Student: The antibody Fv covers a largely helical surface, a mix of charged and hydrophobic side chains, on a DUF465 domain-containing protein from Alphaproteobacteria.

The target is: MGFELSPEEIEAFTAELARLREEHRDLDSAIDALERMGAINQIQVQRLKKRKLYLKDRITQIEDALTPDIIA

The starting Fv is: VH: QVQLVQSGAEVKKPGASVKVSCKAFGYTFTDDLMHWVRQAPGQGLEWVGWIDPDNGETNYAQKFQGRVTMTRDTSISTAYMELSRLRSDDTAVYYCAREYEYEFTLDIWGQGTMVTVSS VL: DIQMTQSPSSVSASVGDRVTIACRASESVVFLLNWYQQRPGKAPQLLIYATSNLHSGVPSRFSGSGSGTDFTLTINSLQPEDFATYYCQQNLLWPFTFGGGTKLEIK

The two are predicted to dock like this:
Amino acid sequence: MGFELSPEEIEAFTAELARLREEHRDLDSAIDALERMGAINQIQVQRLKKRKLYLKDRITQIEDALTPDIIA
Amino acid sequence: QVQLVQSGAEVKKPGASVKVSCKAFGYTFTDDLMHWVRQAPGQGLEWVGWIDPDNGETNYAQKFQGRVTMTRDTSISTAYMELSRLRSDDTAVYYCAREYEYEFTLDIWGQGTMVTVSS
Amino acid sequence: DIQMTQSPSSVSASVGDRVTIACRASESVVFLLNWYQQRPGKAPQLLIYATSNLHSGVPSRFSGSGSGTDFTLTINSLQPEDFATYYCQQNLLWPFTFGGGTKLEIK
């Protein structure tokens, strides 16, 4: 199976997950900031939303790796 | 390898125009915004604007609005910046730089094109 | 426009030193702050993006931190190739703006 992680891999993924979750949350704040400025930055808003989706996919991948159904 | 190659140095008189080219190699030219940034001698970096090579859309810094035109030719993977009604304070090195869309970074820069405006 | 202020404007240091460069934005850029290195006569090169992420190939002696309006570039154990000018840049909103630069010189 390729789902078992070493203690070192778990530590690395947990650190990466924390970093990505922080960036994802910070992107929410950046999008809010631009939207409060009105429509002037709609291209940038869409680009930040695209980045947010990319980070969400990465977060999901790491969450899945950290919570595999190892016993099952 | 990914790189941007710019046209050679230019010497112009006040009131003239200059057109700088930037040819892209090693990546899909239409995937990423192309920025132009200038640097006056001994000074810092100043953003001029960007072009989206896919559709030709542009965004210019207010300071250059009405004097700058950015275009591209997708058949030869080349972006252009034209600056008109040149003044001596337009003397600078002009860089093109690709913005990598997933990081929002200017990760690949051209070598720069020196434009000298002197009477 | 968001104004970016770097300090110091220049710093003199020796190989092996630790150097810290500050960058302040006139309004929050959240975390959308990049650092570039420019050697004399060369184009800028990306060092750090999104406050703290090292660009590919950048040595681990470089690090970035901060949030909101206050950001820091740190170089641990300076090497001869690190003597250059460093620029911060916000990419939250158009126009993108750069700090005035910090020239790092050999002592």
């Amino acid at each position: 199976m390729g789902f078992e992680l070493s203690p070192e891999e778990i530590e690395a993924f947990t650190a990466e997950l924390a970093r990505l979750r922080e960036e994802h949350r910070d992107l929410d704040s950046a999008i809010d900031a631009l939207e409060r400025m009105g429509a002037i930055n709609q291209i940038q808003v869409q680009r930040l939303k695209k980045r947010k989706l990319y980070l969400k996919d990465r977060i999901t991948q790491i969450e899945d790796a950290l919570t595999p159904d190892i016993i099952a | 390898q990914v790189q941007l190659v710019q046209s050679g140095a230019e010497v112009k008189k006040p009131g003239a125009s200059v057109k700088v080219s930037c040819k892209a190699f090693g990546y899909t030219f239409t995937d990423d915004l192309m920025h132009w940034v200038r640097q006056a001698p001994g000074q810092g970096l100043e953003w001029v604007g960007w072009i989206d090579p896919d559709n030709g859309e542009t965004n210019y810094a207010q300071k250059f609005q009405g004097r700058v035109t950015m275009t591209r030719d997708t058949s030869i993977s080349t972006a252009y910046m034209e600056l008109s009604r040149l003044r001596s304070d337009d003397t600078a090195v002009y860089y093109c730089a690709r913005e990598y869309e997933y990081e929002f970074t200017l990760d690949i820069w051209g070598q720069g094109t020196m434009v000298t405006v002197s009477s | 426009d968001i104004q970016m202020t770097q300090s110091p404007s220049s710093v003199s240091a020796s190989v092996g030193d630790r150097v810290t460069i500050a960058c302040r934005a006139s309004e929050s850029v959240v975390f959308l702050l990049n650092w570039y290195q420019q050697r004399p006569g060369k184009a800028p090169q990306l060092l750090i993006y999104a406050t703290s992420n090292l660009h590919s190939g950048v040595p681990s002696r470089f690090s970035g931190s901060g949030s909101g309006t206050d950001f820091t570039l740190t170089i641990n154990s300076l090497q001869p190739e690190d003597f250059a000018t460093y620029y911060c840049q916000q990419n939250l909103l158009w126009p993108f703006t750069f700090g005035g630069g910090t020239k790092l010189e050999i002592k």

How should I read the comparisons?

Tutor: Every structure and change in binding here is computed, with nothing measured. Each mutant is compared with the parent, the best design so far. Residues are numbered sequentially along each chain.

Student: What does light-chain Asn91Asp do?

Tutor: Predicted binding is about unchanged, so Asn91 stays. This CDR-L3 residue trades a backbone hydrogen bond to target Gln44 for one to Arg47 and forms a salt bridge with target Arg51. Losses elsewhere, including heavy-chain Tyr102's backbone bond to Arg51, may offset that charge pairing.

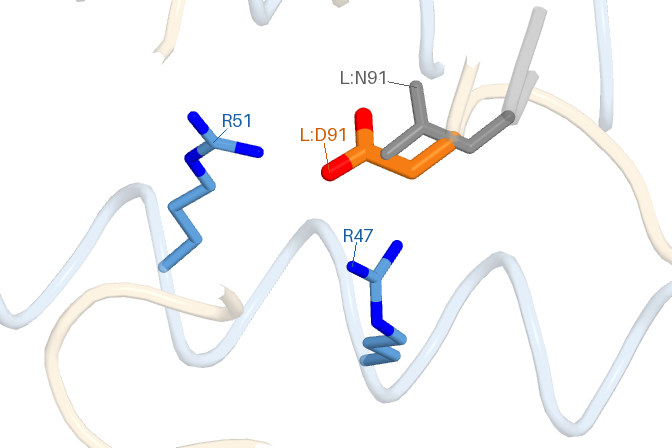
Light-chain Asn91Asp, with the old side chain gray, the new one orange, and target Arg47 and Arg51 blue. Only one of the repeated predictions is pictured each time, with dashes for its possible hydrogen bonds; a bond that most other predictions lack is treated as absent in the text.

Student: And heavy-chain Phe104Ile/light-chain Val30Asn?

Tutor: The pair is computed to be neutral and is not kept. In CDR-H3, isoleucine touches target Arg47, Leu48 and Arg51 as phenylalanine does. In CDR-L1, asparagine keeps valine's contacts with target Ser29 and Ala30 and adds a hydrogen bond to Ser29.

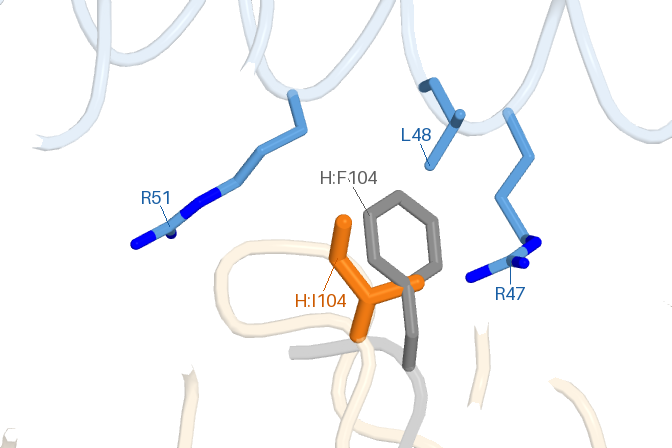
Heavy-chain Phe104Ile with target Arg47, Leu48 and Arg51.

Student: What about light-chain Leu32Tyr?

Tutor: It underperforms in silico. The CDR-L1 leucine rests against target Leu48, whereas the mutant cannot be placed reliably. The larger, more polar ring may fit poorly, but that is a guess.

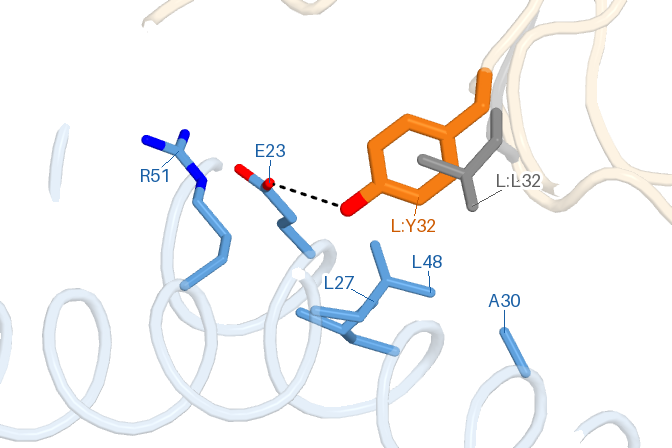
Light-chain Leu32Tyr with target Glu23, Leu27, Ala30, Leu48 and Arg51.

Student: How does light-chain Trp94Leu fare?

Tutor: It is predicted to bind more tightly and becomes the parent. Tryptophan in CDR-L3 lies against target Gln44 and Arg47, while leucine meets Asn41 and Gln44. Light-chain Phe96 now reaches Gln44 too, perhaps because the smaller side chain leaves room, although heavy-chain Glu101 loses its salt bridge to target Lys50.

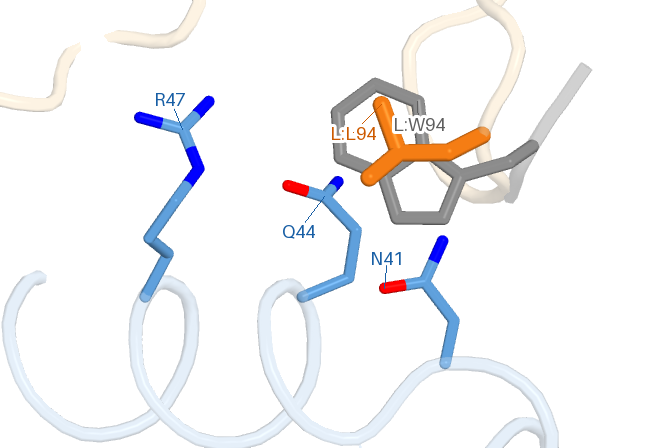
Light-chain Trp94Leu with target Asn41, Gln44 and Arg47.

Student: And light-chain Ser52Arg/Leu94Trp?

Tutor: That is a predicted loss. Arginine in CDR-L2 forms salt bridges with target Glu22 and Asp26, where serine has no lasting contact. Tryptophan touches target Ile43 instead of Asn41, while target Gln44 loses its contact with light-chain Phe96 and its backbone bond with light-chain Leu92. Those losses may outweigh the new charge pairs.

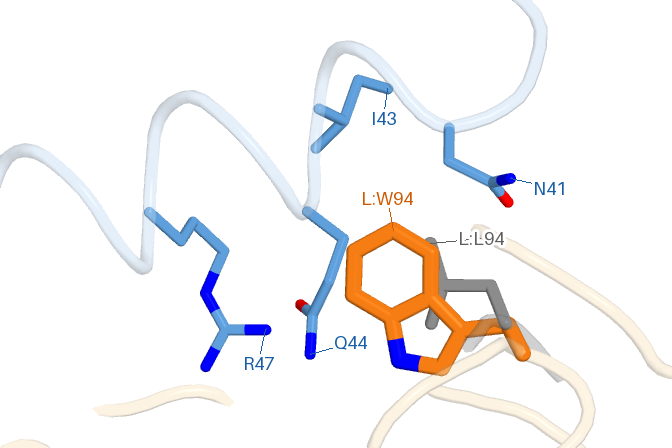
Light-chain Leu94Trp with target Asn41, Ile43, Gln44 and Arg47.

Student: What happens with heavy-chain Tyr102Gln/light-chain Leu94His?

Tutor: The mutant is predicted to bind more weakly. Glutamine in CDR-H3 exchanges tyrosine's contact with target Lys50 for Tyr54 and a backbone bond to Arg51, and heavy-chain Glu101 regains its salt bridge. Histidine hydrogen-bonds to target Asn41 but gives up leucine's packing against Gln44. That may be the cost, though neither mutation is isolated.

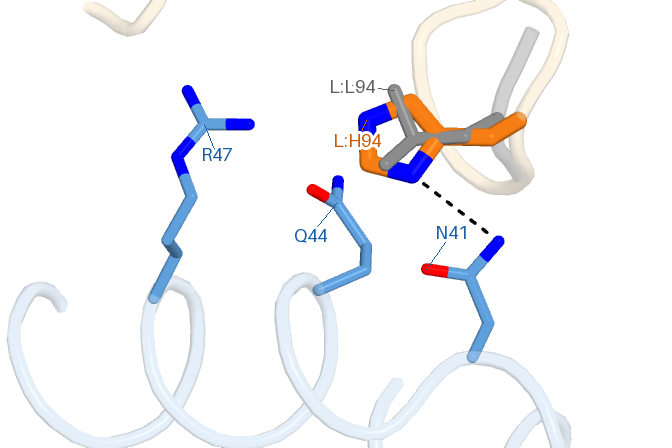
Light-chain Leu94His with target Asn41, Gln44 and Arg47.

Student: And heavy-chain Glu99Asp?

Tutor: It gives a large predicted loss. The CDR-H3 glutamate forms a salt bridge with target Arg47, and the mutant has no trustworthy pose. Aspartate carries the same charge but is one carbon shorter, which suggests that reach matters here.

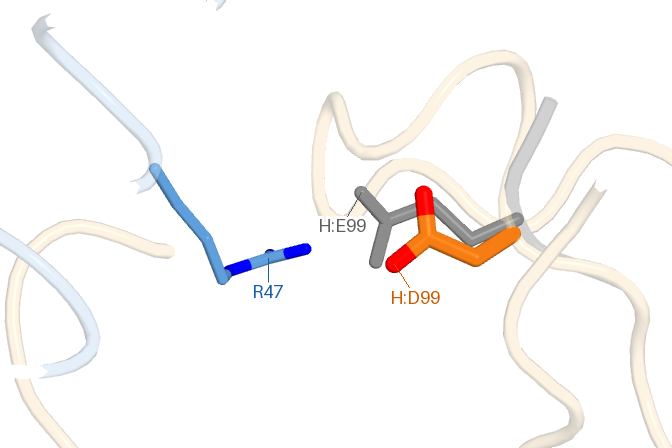
Heavy-chain Glu99Asp, laid onto the parent's pose, with target Arg47.

Student: What does light-chain Ser52Arg do alone?

Tutor: It leaves predicted binding about level, so serine stays. Arginine again pairs with target Glu22 and Asp26, perhaps only repaying the cost of stripping water from the charges. This points to tryptophan, alone or combined with arginine, as the liability in the earlier pair.

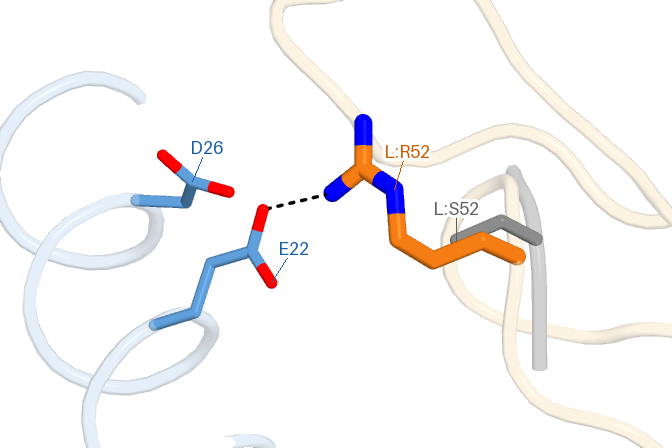
Light-chain Ser52Arg with target Glu22 and Asp26.

Student: How about light-chain Val30Ile?

Tutor: It is predicted to diminish binding. Valine touches target Ser29 and Ala30, but isoleucine keeps only Ala30. The extra carbon may be awkward in this pose.

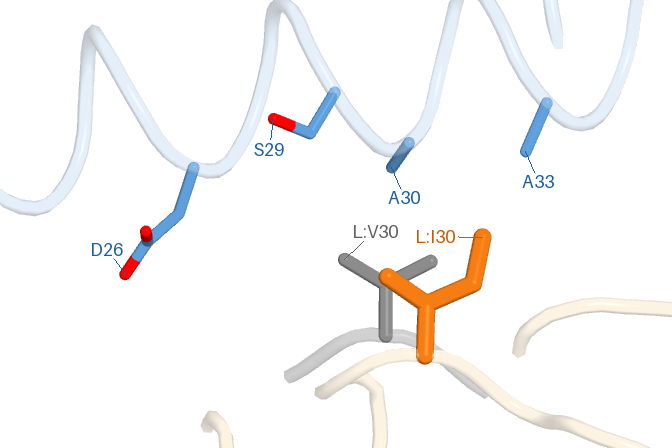
Light-chain Val30Ile with target Asp26, Ser29, Ala30 and Ala33.

Student: And light-chain Val30Ile/Asn91Asp?

Tutor: This mutant outperforms the parent in silico and replaces it. The pose shifts, with isoleucine lying against target Asp26 and Leu27 instead of Ser29 and Ala30. Aspartate swaps the backbone bond to target Gln44 for a salt bridge with Arg51. Heavy-chain Glu101 gains a salt bridge to target Lys50 and a hydrogen bond to Tyr54, though some packing elsewhere goes. Neither mutation helps singly on its earlier parent, so they may cooperate through the shift.

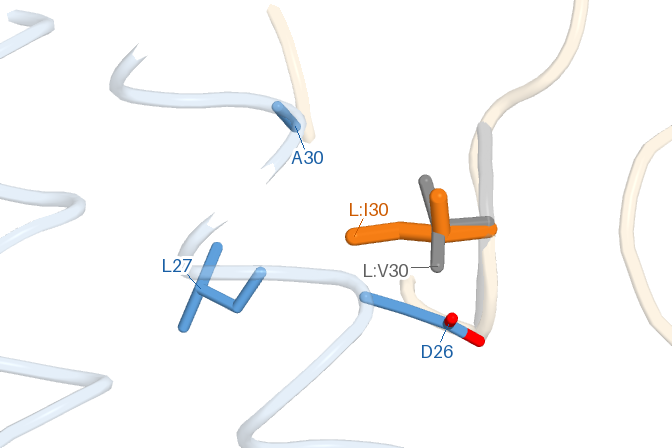
Light-chain Val30Ile, with the old binder laid onto the new pose, and target Asp26, Leu27 and Ala30.

Student: What about heavy-chain Glu101Val/light-chain Leu94Ala?

Tutor: There is little predicted change, and the parent stands. Valine loses glutamate's hold on target Lys50 and Tyr54. Alanine still touches target Gln44 and adds a backbone bond to it, and heavy-chain Asn59 also hydrogen-bonds to Gln44. The gains and losses may cancel.

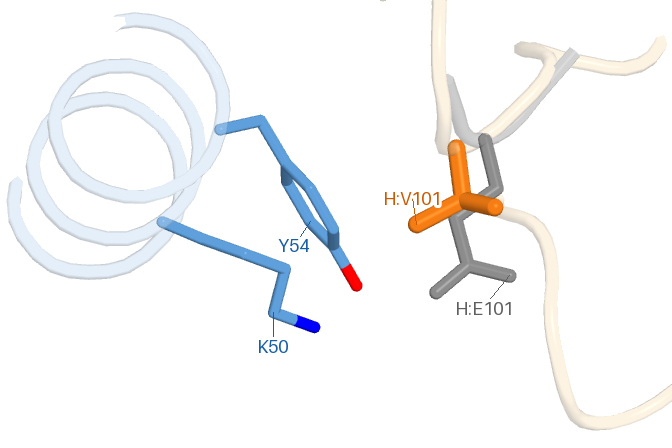
Heavy-chain Glu101Val with target Lys50 and Tyr54.

Student: And heavy-chain Tyr102Ser?

Tutor: It roughly ties in silico and is not carried forward. Serine touches target Tyr54 as tyrosine does, so the binder's aromatic ring seems dispensable here.

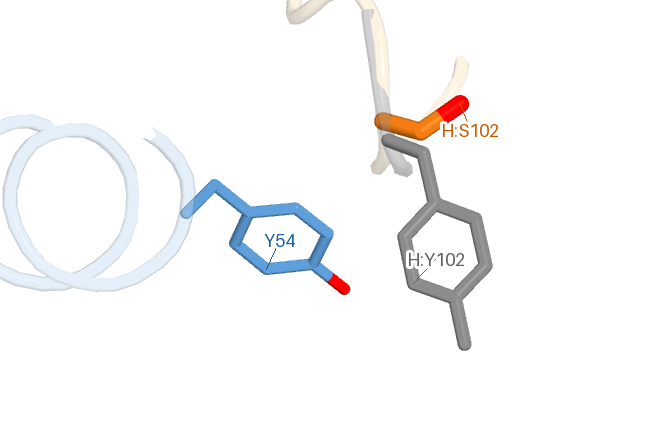
Heavy-chain Tyr102Ser with target Tyr54.

Student: How does light-chain Ser52Arg/Leu94Trp fare on this parent?

Tutor: It is computed to be strongly unfavorable. Serine grazes target Arg19, whereas arginine pairs with Glu22, and tryptophan extends leucine's Gln44 contact to target Asn41, Ile43 and Arg47. Among other rearrangements, heavy-chain Trp50 leaves target Arg47 and heavy-chain Glu101 loses its bond to target Tyr54. The contacts do not readily explain so large a loss.

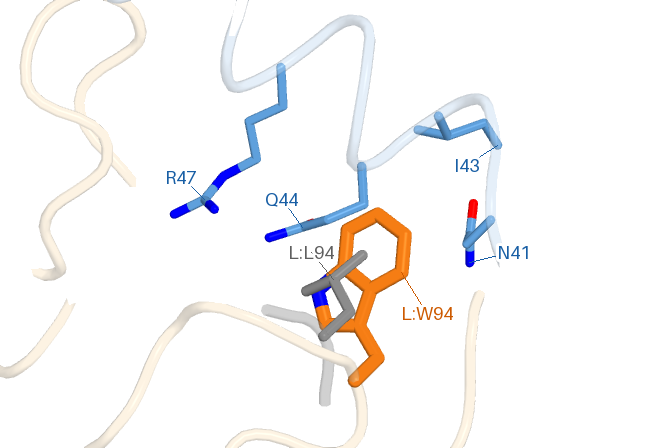
Light-chain Leu94Trp with target Asn41, Ile43, Gln44 and Arg47.

Student: What about heavy-chain Tyr102Met/light-chain Leu94Asn?

Tutor: Predicted binding holds about steady, so the parent remains. Methionine preserves the contact with target Tyr54. Asparagine only brushes target Gln44, where leucine packs, and heavy-chain Trp50 leaves target Arg47, with no evident net cost.

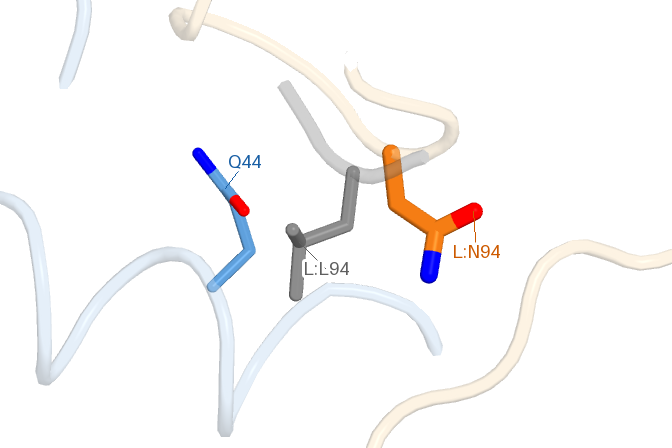
Light-chain Leu94Asn with target Gln44.

Student: And light-chain Asn53Pro/Leu94Trp?

Tutor: The pair is predicted to boost binding and is kept. Proline in CDR-L2 settles against target Arg19, which asparagine hardly reaches, and tryptophan covers target Ile43 and Arg47 as well as Gln44. Light-chain Ile30 gains target Ala30, while heavy-chain Trp50 loses Arg47. Proline may steady its loop, but neither mutation can take sole credit. Since tryptophan also appears in losing mutants, its value seems to depend on context.

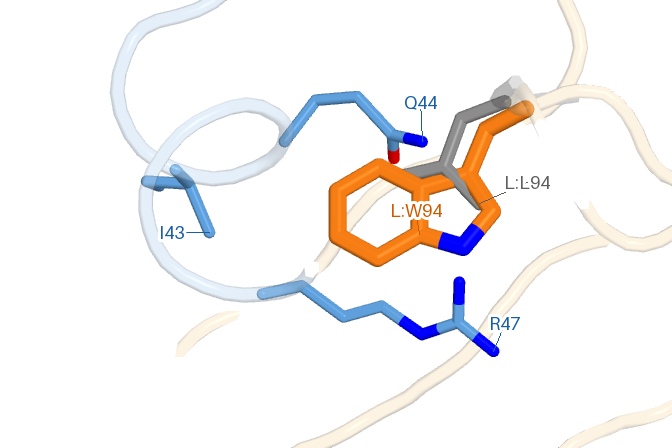
Light-chain Leu94Trp with target Ile43, Gln44 and Arg47.

Student: Which design is best overall?

Tutor: That mutant, which is predicted to bind far more tightly than the start and has a confidently modelled interface. Its net change is light-chain Val30Ile/Asn53Pro/Asn91Asp, with Trp94 restored.

Its sequence is: VH: QVQLVQSGAEVKKPGASVKVSCKAFGYTFTDDLMHWVRQAPGQGLEWVGWIDPDNGETNYAQKFQGRVTMTRDTSISTAYMELSRLRSDDTAVYYCAREYEYEFTLDIWGQGTMVTVSS VL: DIQMTQSPSSVSASVGDRVTIACRASESVIFLLNWYQQRPGKAPQLLIYATSPLHSGVPSRFSGSGSGTDFTLTINSLQPEDFATYYCQQDLLWPFTFGGGTKLEIK

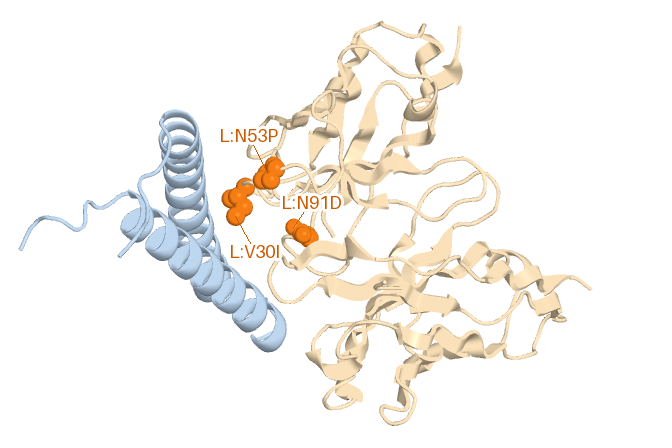
The final complex, with the target pale blue, the binder pale orange, and side chains that differ from the start as orange spheres.

Student: What does this target want from a binder?

Tutor: The predictions favor acidic side chains facing its basic helix: heavy-chain Glu99 at target Arg47, light-chain Asp91 at Arg51, and heavy-chain Glu101 at Lys50, although Glu101 is replaceable in one double mutant.

They also favor hydrophobic packing around those charges. Light-chain Ile30, helpful in company with Asp91, joins Phe31 on target Leu27. Light-chain Leu92, Leu93 and Trp94 surround target Gln44, with tryptophan favored when it arrives alongside light-chain Pro53 at target Arg19. The heavy chain is more permissive at position 102, which accepts serine, and at 104, which accepts isoleucine in a double mutant.

They argue against shortening heavy-chain Glu99, putting tyrosine at light-chain 32, or pairing light-chain Arg52 with Trp94. Extra salt bridges to target Glu22 and Asp26 bring no predicted gain. Judge light-chain positions 30, 91 and 94 in combination with their neighbors, because the same side chain fares differently as its surroundings change.